Researcher: The target is HicA, the toxin of a toxin-antitoxin system from Gammaproteobacteria.

Target sequence: MTKIIYTNVITAFKGAGTSMRCQEAKALLRKLDFELKDGRRGGHKVYTHPHIASFTSGSLNCDHGRNPEIKKPYIKKIIKVLEKYENELVKYLEKRNE

Starting antibody Fv: VH: EVQLVQSGAEVKKPGSSVKVSCKASGGTFRYFAISWVRQAPGQGLEWMGVIIPIFGITNYAQKFQGRVTITADESTSTAYMELSSLRSEDTAVYYCARGAFGPFNLLSWGQGTLVTVSS VL: NFMLTQPHSVSESPGKTVTISCTRSSGSIRYSGVQWYQQRPGSAPTTVIYEDEIRPSGVPDRFSGSIDSSSNSASLTISGLKTEDEADYYCQSYDLYTLTAVFGGGTKLTVL

Predicted structure:
């Protein structure tokens, strides 16, 4: 089933609880070929997808410290984006596998 | 913190089967992916297969296809690995390991179960 | 199906830095994550790196991981080597399209 990558990624975000390490969120988004870039301020990050034309961008904030984290409101926003663009992401991943 | 506790060592004859259990504590079991990994004496780690209970999915390495069965019981938070038609080369320590972040990010390991296959 | 190739052994002196390589035979290492496990004699493996570069809680920051897409390889780097770092080290990666995982052959690290 070609949607298993999407399903694994969204399940990891849903299973995160109150926070997730910023490195983990970056790794999950990269599995779907999102690009994560630094914003104008320290912990602010912006993610885009070069192959999903209908998606412009999303944002998150990594706290500061030894193991930066993102908090539940940003995790929920990412989940909403993944749900909104599920069909486009799954179709993209099918083509990537070809 | 998730802990995995495996059943005890077993001595088996060639041609028989073994079933090793892996009980999880901590976390939410249905979100776990449980892999089974074996290590023959003096050898490296070898992935055998995975179960992902929330997806209802199992998958096996080609080498073990037809001989291995991996199952899970969500009510007891326990995964099982059964290996049939045992041979002497199946002598190994068998580990269960939990995929925490993704199914193959094995962040928690069981203590290992020695299975000895001898005549 | 793919293979992961590691050197059979490496050695280095206490306080120095060692790098253990892990080369993937097919499919891009970039599209999957690489895990690194430490196994001391007689013990179960423990995870020192997951998803290329991420350290689990409790793992010292002298352990680091990286990937190089041009050589299709991953590296585990251990700086400030201590005698307790003497162990076998395995890389592992996966393919989410096929739901399979593969371990490298392992590298024995000797700290002399």
């Amino acid at each position: 089933m070609t949607k298993i990558i999407y399903t694994n990624v969204i399940t990891a975000f849903k299973g995160a609880g109150t926070s997730m390490r910023c490195q983990e969120a970056k790794a999950l988004l990269r599995k779907l070929d999102f690009e994560l870039k630094d914003g104008r301020r320290g912990g602010h990050k912006v993610y885009t997808h070069p192959h999903i034309a209908s998606f412009t961008s999303g944002s998150l904030n990594c706290d500061h410290g030894r193991n930066p984290e993102i908090k539940k409101p940003y995790i929920k926003k990412i989940i909403k984006v993944l749900e909104k663009y599920e069909n486009e992401l799954v179709k993209y991943l099918e083509k990537r596998n070809e | 913190e998730v802990q995995l506790v495996q059943s005890g060592a077993e001595v088996k004859k060639p041609g028989s089967s073994v079933k090793v259990s892996c009980k999880a504590s901590g976390g939410t079991f249905r979100y776990f992916a449980i892999s089974w990994v074996r290590q023959a004496p003096g050898q490296g780690l070898e992935w055998m297969g995975v179960i992902i209970p929330i997806f209802g999915i199992t998958n096996y390495a080609q080498k073990f296809q037809g001989r291995v069965t991996i199952t899970a019981d969500e009510s007891t938070s326990t995964a099982y690995m059964e290996l049939s038609s045992l041979r002497s080369e199946d002598t190994a320590v068998y580990y269960c390991a939990r995929g925490a972040f993704g199914p193959f990010n094995l962040l928690s390991w069981g203590q290992g179960t020695l299975v000895t296959v001898s005549s | 199906n793919f293979m992961l190739t590691q050197p059979h052994s490496v050695s280095e002196s206490p306080g120095k830095t060692v790098t253990i390589s892990c080369t993937r035979s097919s499919g891009s290492i970039r599209y999957s994550g690489v895990q690194w496990y430490q196994q001391r004699p007689g013990s179960a493996p423990t995870t020192v790196i997951y998803e290329d570069e991420i350290r689990p809680s409790g793992v010292p920051d002298r352990f680091s991981g990286s990937i190089d897409s041009s050589s299709n390889s991953a590296s585990l780097t251990i700086s400030g080597l201590k005698t307790e770092d003497e162990a076998d080290y395995y890389c592992q990666s996966y393919d989410l399209y096929t739901l399979t995982a593969v371990f490298g052959g392992g590298t024995k690290l000797t700290v002399l």

Modeller: All structures and binding effects here are computed, and would need experiments to confirm them.

Researcher: The first round puts arginine in place of light Ile54, numbering sequentially along each chain. The isoleucine rests against target Gln23 and Glu24. What happens?

Modeller: The mutation is predicted to impair binding severely. No reliable pose emerges, so its contacts are unknown. Perhaps a long, charged side chain fits poorly here, despite the nearby glutamate.

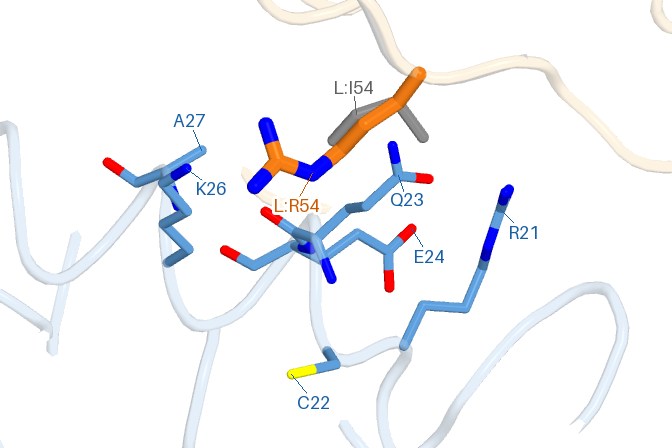
Arginine (orange) in place of light Ile54 (gray), overlaid on the earlier pose near target Gln23 and Glu24 (blue). Each close-up shows one of several predicted models, with close polar atoms joined by dashes; some don't hold up in repeat predictions, and the text doesn't count them.

Researcher: What about tyrosine in place of light Glu51, which touches target Ala27 and forms a salt bridge with target Lys31?

Modeller: This is expected to be a much weaker binder. It cannot be placed on the target with confidence, but losing the charge that pairs with the lysine is a plausible cause.

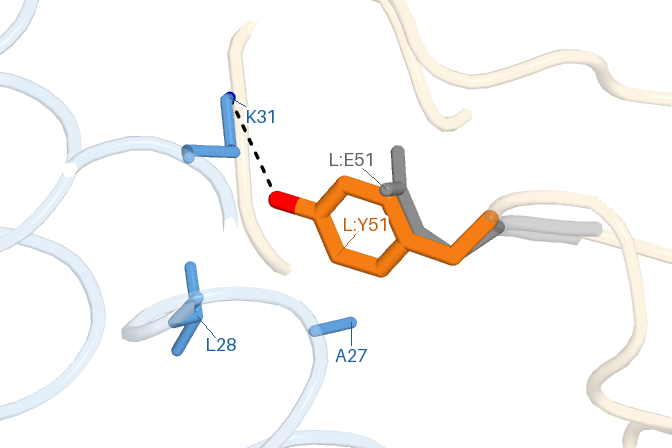
Tyrosine in place of light Glu51, with target Ala27, Leu28 and Lys31.

Researcher: Next come phenylalanine in place of heavy Pro103 and arginine in place of light Tyr97. The proline touches target Asn8. The tyrosine lies against target Ile5 and Asn97, and hydrogen-bonds to target Arg96 and the Leu93 backbone.

Modeller: The modelled interaction gets much stronger, and this becomes the incumbent. Heavy Phe103 covers target Ile4, Thr7, Asn8 and Thr11, with a backbone hydrogen bond to Asn8. Light Arg97 keeps the target Ile5 and Leu93 contacts and pairs with target Glu98, though it sits near the like-charged target Arg96. Broader helix coverage and the new salt bridge may both help, but their contributions cannot be separated.

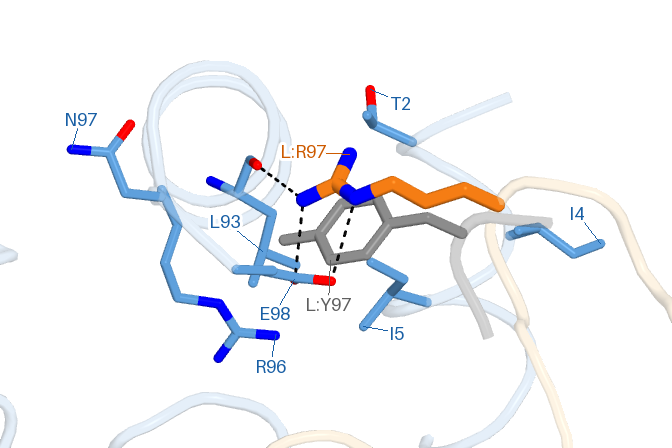
Arginine in place of light Tyr97, with target Ile5, Leu93, Arg96 and Glu98.

Researcher: With both carried forward, how does leucine in place of light Ala101 fare? The alanine has no consistent target contact.

Modeller: It is strongly disfavored by the calculation. Leucine makes no lasting contact either, but among other shifts, heavy Phe103 loses target Thr11 and light Leu96 loses target Asn8. The extra bulk may displace neighboring loops.

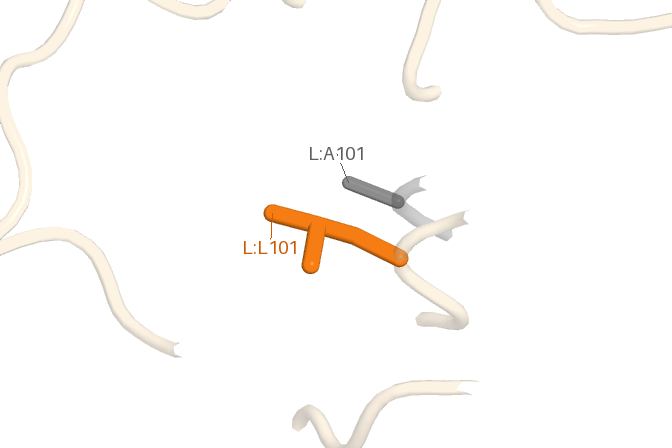
Leucine in place of light Ala101, with no target residue close enough to draw.

Researcher: And tryptophan in place of light Tyr94, which in the incumbent only grazes target Lys31?

Modeller: The modelled interaction gets weaker. Tryptophan finds no stable target contact. Heavy Phe104 gains target Asn8 and Lys31, but heavy Phe103 loses target Thr7 and Thr11, suggesting that the larger ring disturbs the heavy loop's seating.

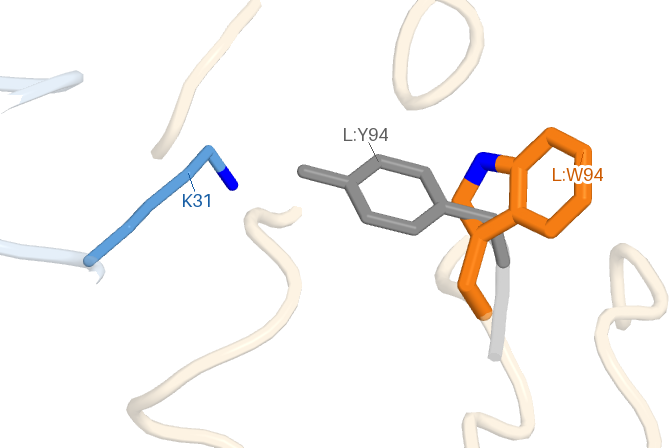
Tryptophan in place of light Tyr94, with target Lys31.

Researcher: What does isoleucine in place of light Thr98 do? That threonine has no regular partner on the target.

Modeller: Predicted binding is about the same, so the incumbent stays. Isoleucine also remains unengaged, which probably explains why losing the hydroxyl matters little.

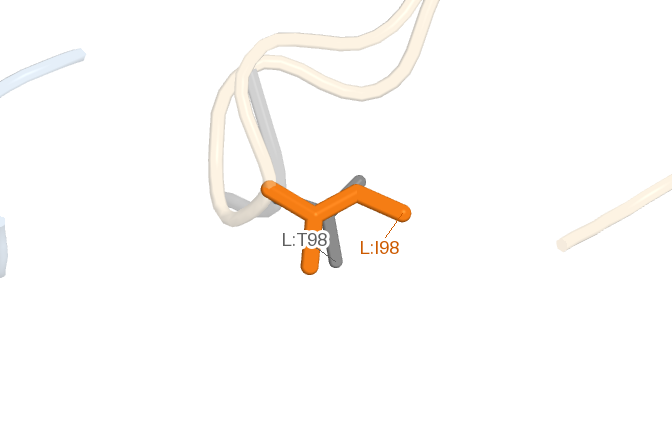
Isoleucine in place of light Thr98, with no target residue in drawing range.

Researcher: Now take methionine in place of light Pro56, with glycine in place of light Arg97. The proline brushes target Arg21, while the arginine engages target Ile5, Leu93 and Glu98.

Modeller: The pair is predicted to impair binding. Methionine has no persistent contact, and glycine just reaches target Met1. Removing the arginine's interactions is a likely cost, although either mutation could also loosen its loop.

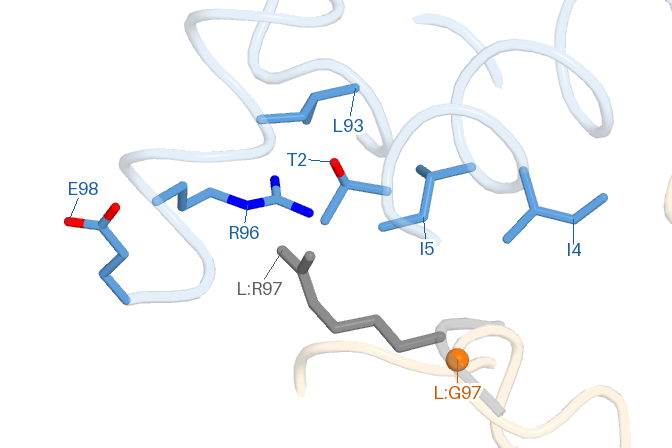
Glycine in place of light Arg97, with target Ile5, Leu93, Arg96 and Glu98.

Researcher: How about tyrosine in place of light Ile54, the residue against target Gln23 and Glu24?

Modeller: That is expected to be a weaker binder. Tyrosine touches target Gln23 and Ala27 but not Glu24, and light Tyr50 loses both its packing and its hydrogen bond to that glutamate. As with arginine, the side chain may be too long to preserve the local fit.

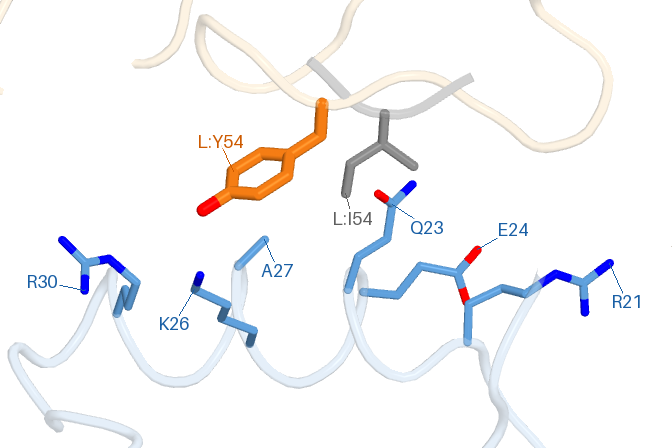
Tyrosine in place of light Ile54, with target Gln23, Glu24 and Ala27.

Researcher: This round has leucine in place of light Arg97, alone. The arginine touches target Ile5, hydrogen-bonds to the target Leu93 backbone and pairs with target Glu98.

Modeller: The calculation disfavors it. Leucine settles against target Thr2 and keeps none of those interactions. The position seems to suit a long side chain with a hydrogen-bond donor, which arginine and the original tyrosine offer and leucine and glycine lack.

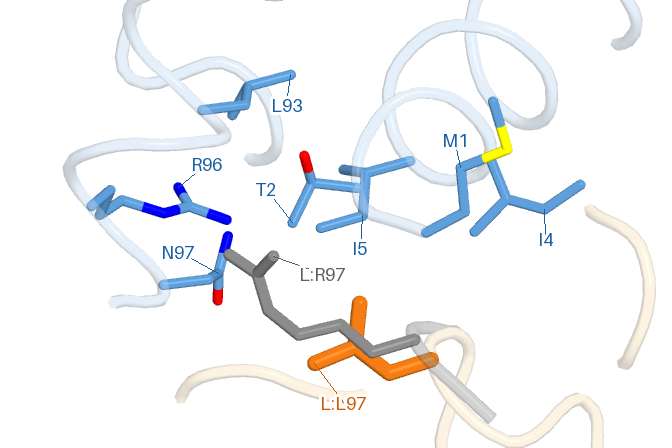
Leucine in place of light Arg97, with target Thr2, Ile5 and Leu93.

Researcher: What follows from glycine in place of light Tyr31, which leans on target Arg96 and Glu98?

Modeller: The modelled interaction is essentially unchanged, and the tyrosine stays. Glycine makes a backbone hydrogen bond to target Lys31, while light Arg97 loses its salt bridge. Either the new bond compensates, or the lost contacts contribute little.

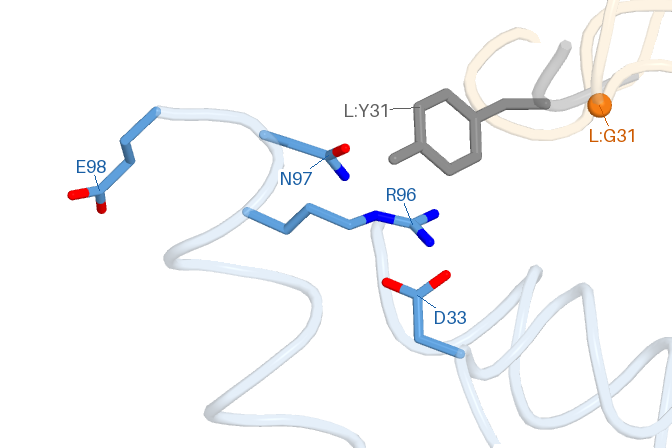
Glycine in place of light Tyr31, with target Arg96, Asn97 and Glu98.

Researcher: And serine in place of light Gly33, which has a glancing contact with target Lys31?

Modeller: It is predicted to improve binding and joins the incumbent. Serine still only skims the lysine, while light Glu51 regains contact with target Ala27. It may steady the loop, since serine is less flexible than glycine, but its own contacts do not explain the gain.

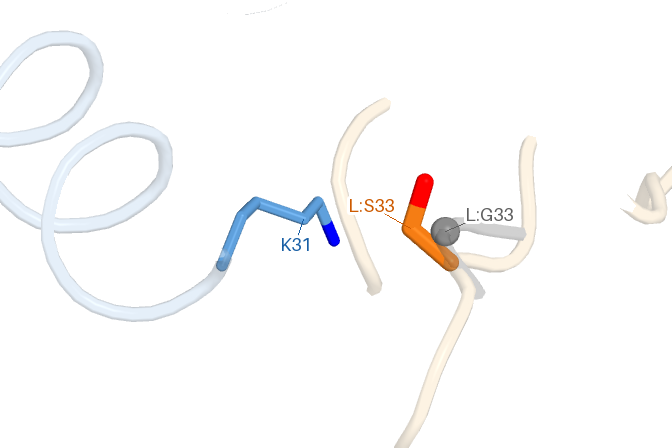
Serine in place of light Gly33, with target Lys31.

Researcher: Next is alanine in place of light Pro56, with leucine in place of light Ala101. The proline grazes target Arg21, and light Ala101 has no lasting target contact.

Modeller: The modelled interaction gets weaker. Neither new residue holds the target, the pose shifts, and heavy Phe103 loses target Ile4 and Thr7. This resembles the disturbance with that leucine alone, though the proline's replacement may contribute.

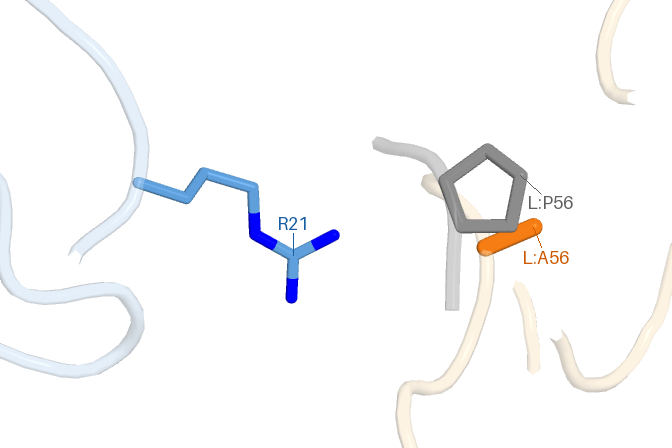
Alanine in place of light Pro56, with target Arg21.

Researcher: What about aspartate in place of heavy Gly56, which does not consistently touch the target?

Modeller: The calculation has no real preference, so glycine remains. Aspartate finds no partner, heavy Phe55 gains target Thr11, and light Arg97 loses its salt bridge to target Glu98. Again, that bridge appears dispensable.

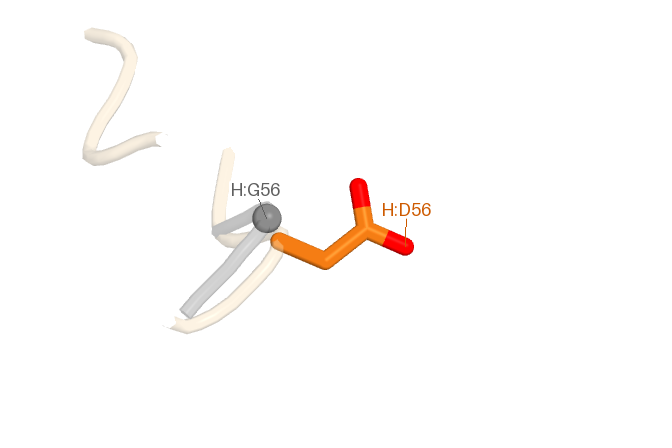
Aspartate in place of heavy Gly56, with no target residue near enough to show.

Researcher: And phenylalanine in place of heavy Ile34, also without a regular target contact?

Modeller: It is expected to bind about equally well and is not kept. The ring does not engage the target, and a new contact between heavy Phe101 and target Ala16 brings no evident benefit.

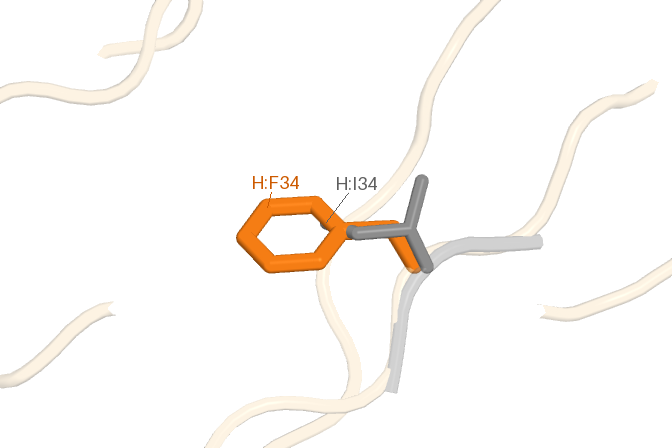
Phenylalanine in place of heavy Ile34, with no target residue in drawing range.

Researcher: How does isoleucine in place of light Thr100 compare? The threonine makes no sustained target contact.

Modeller: Predicted binding holds level, and the incumbent stands. Isoleucine adds no contact, so this position probably contributes little directly.

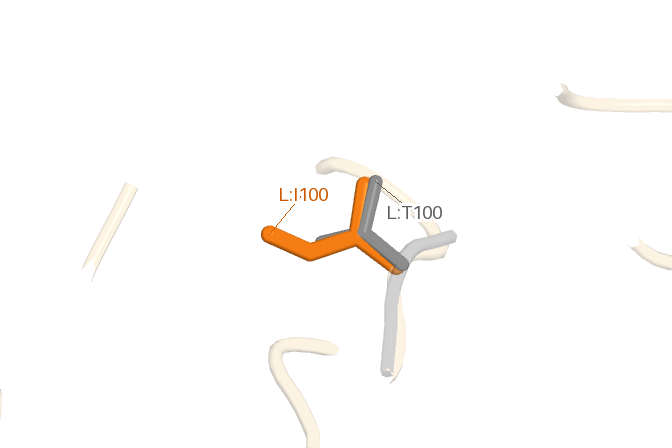
Isoleucine in place of light Thr100, with no target residue close enough to draw.

Researcher: Now consider histidine in place of heavy Tyr31, with glutamine in place of light Ile54. The tyrosine covers target Thr11, Lys14 and Gly15, and the isoleucine meets target Gln23 and Glu24.

Modeller: This is expected to be a much weaker binder. Histidine retains only target Lys14, and glutamine only target Gln23. Light Tyr31 and Glu51 also lose packing. A smaller ring and a more polar side chain may erode two separate patches, but neither mutation can be singled out.

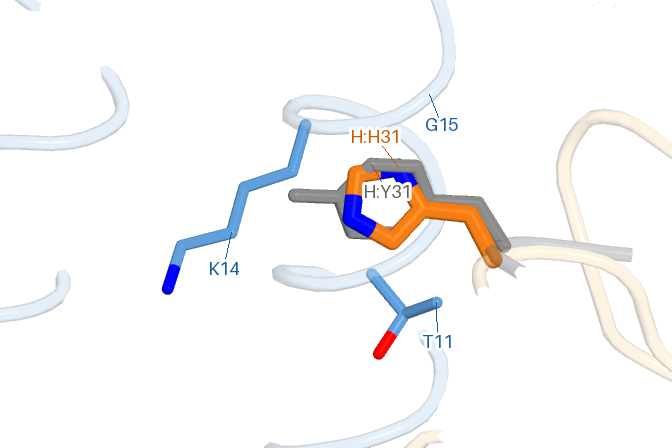
Histidine in place of heavy Tyr31, with target Thr11, Lys14 and Gly15.

Researcher: What of phenylalanine in place of heavy Ile34 together with leucine in place of heavy Phe55? The isoleucine has no stable target contact, and heavy Phe55 rests on target Thr7.

Modeller: The modelled interaction stays about as strong, and neither mutation is kept. Heavy Phe34 remains unengaged, while leucine preserves the target Thr7 contact, suggesting that it needs no aromatic ring.

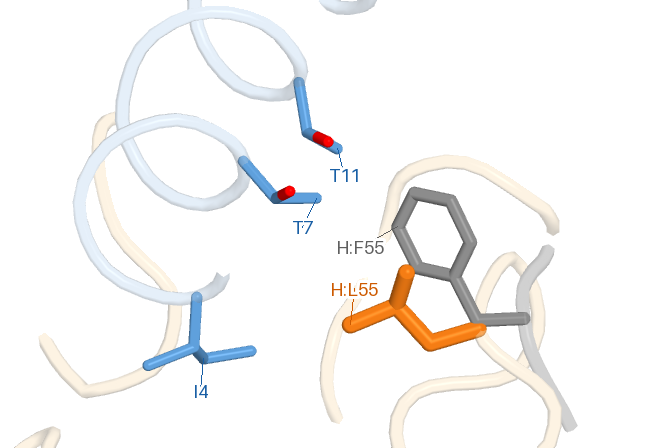
Leucine in place of heavy Phe55, with target Ile4, Thr7 and Thr11.

Researcher: Which design comes out best overall?

Modeller: The one with phenylalanine in place of heavy Pro103, arginine in place of light Tyr97 and serine in place of light Gly33. It is expected to be a much stronger binder than the start, and its interface is predicted with confidence.

Final sequence: VH: EVQLVQSGAEVKKPGSSVKVSCKASGGTFRYFAISWVRQAPGQGLEWMGVIIPIFGITNYAQKFQGRVTITADESTSTAYMELSSLRSEDTAVYYCARGAFGFFNLLSWGQGTLVTVSS VL: NFMLTQPHSVSESPGKTVTISCTRSSGSIRYSSVQWYQQRPGSAPTTVIYEDEIRPSGVPDRFSGSIDSSSNSASLTISGLKTEDEADYYCQSYDLRTLTAVFGGGTKLTVL

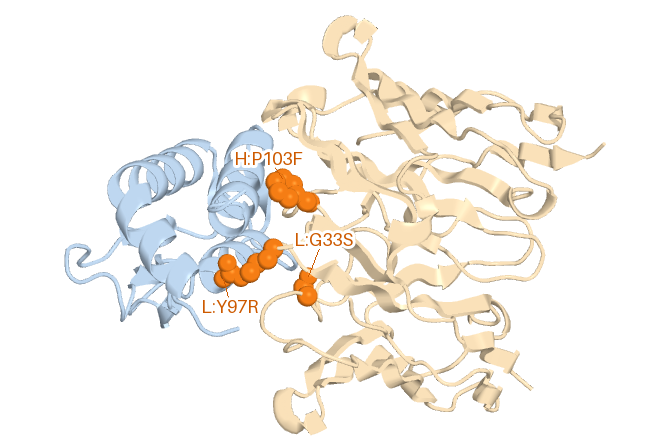
The final complex, with the target pale blue, the binder pale orange and the side chains that differ from the start as orange spheres.

Researcher: So what does this target want from a binder?

Modeller: The predictions favor broad coverage of the target helix from Ile4 to Gly15, here by the rings of heavy Phe103 and Tyr31, although neither position is changed alone. Heavy position 55 appears to accept phenylalanine or leucine. At light 97, they favor a long hydrogen-bond donor such as arginine, reaching target Ile5 and the Leu93 backbone.

Along the target helix from Gln23 to Lys31, they favor compact, nonpolar isoleucine at light 54, light Tyr50 bonded to target Glu24, and a negative charge at light 51 facing target Lys31, with serine nearby at light 33.

They disfavor arginine or tyrosine at light 54, tyrosine at light 51, leucine at light 97, and extra bulk at light 94 or 101, which seems to unseat heavy Phe103. The mutations tried at light 31, 98 and 100 and heavy 34 and 56 offer no predicted gain.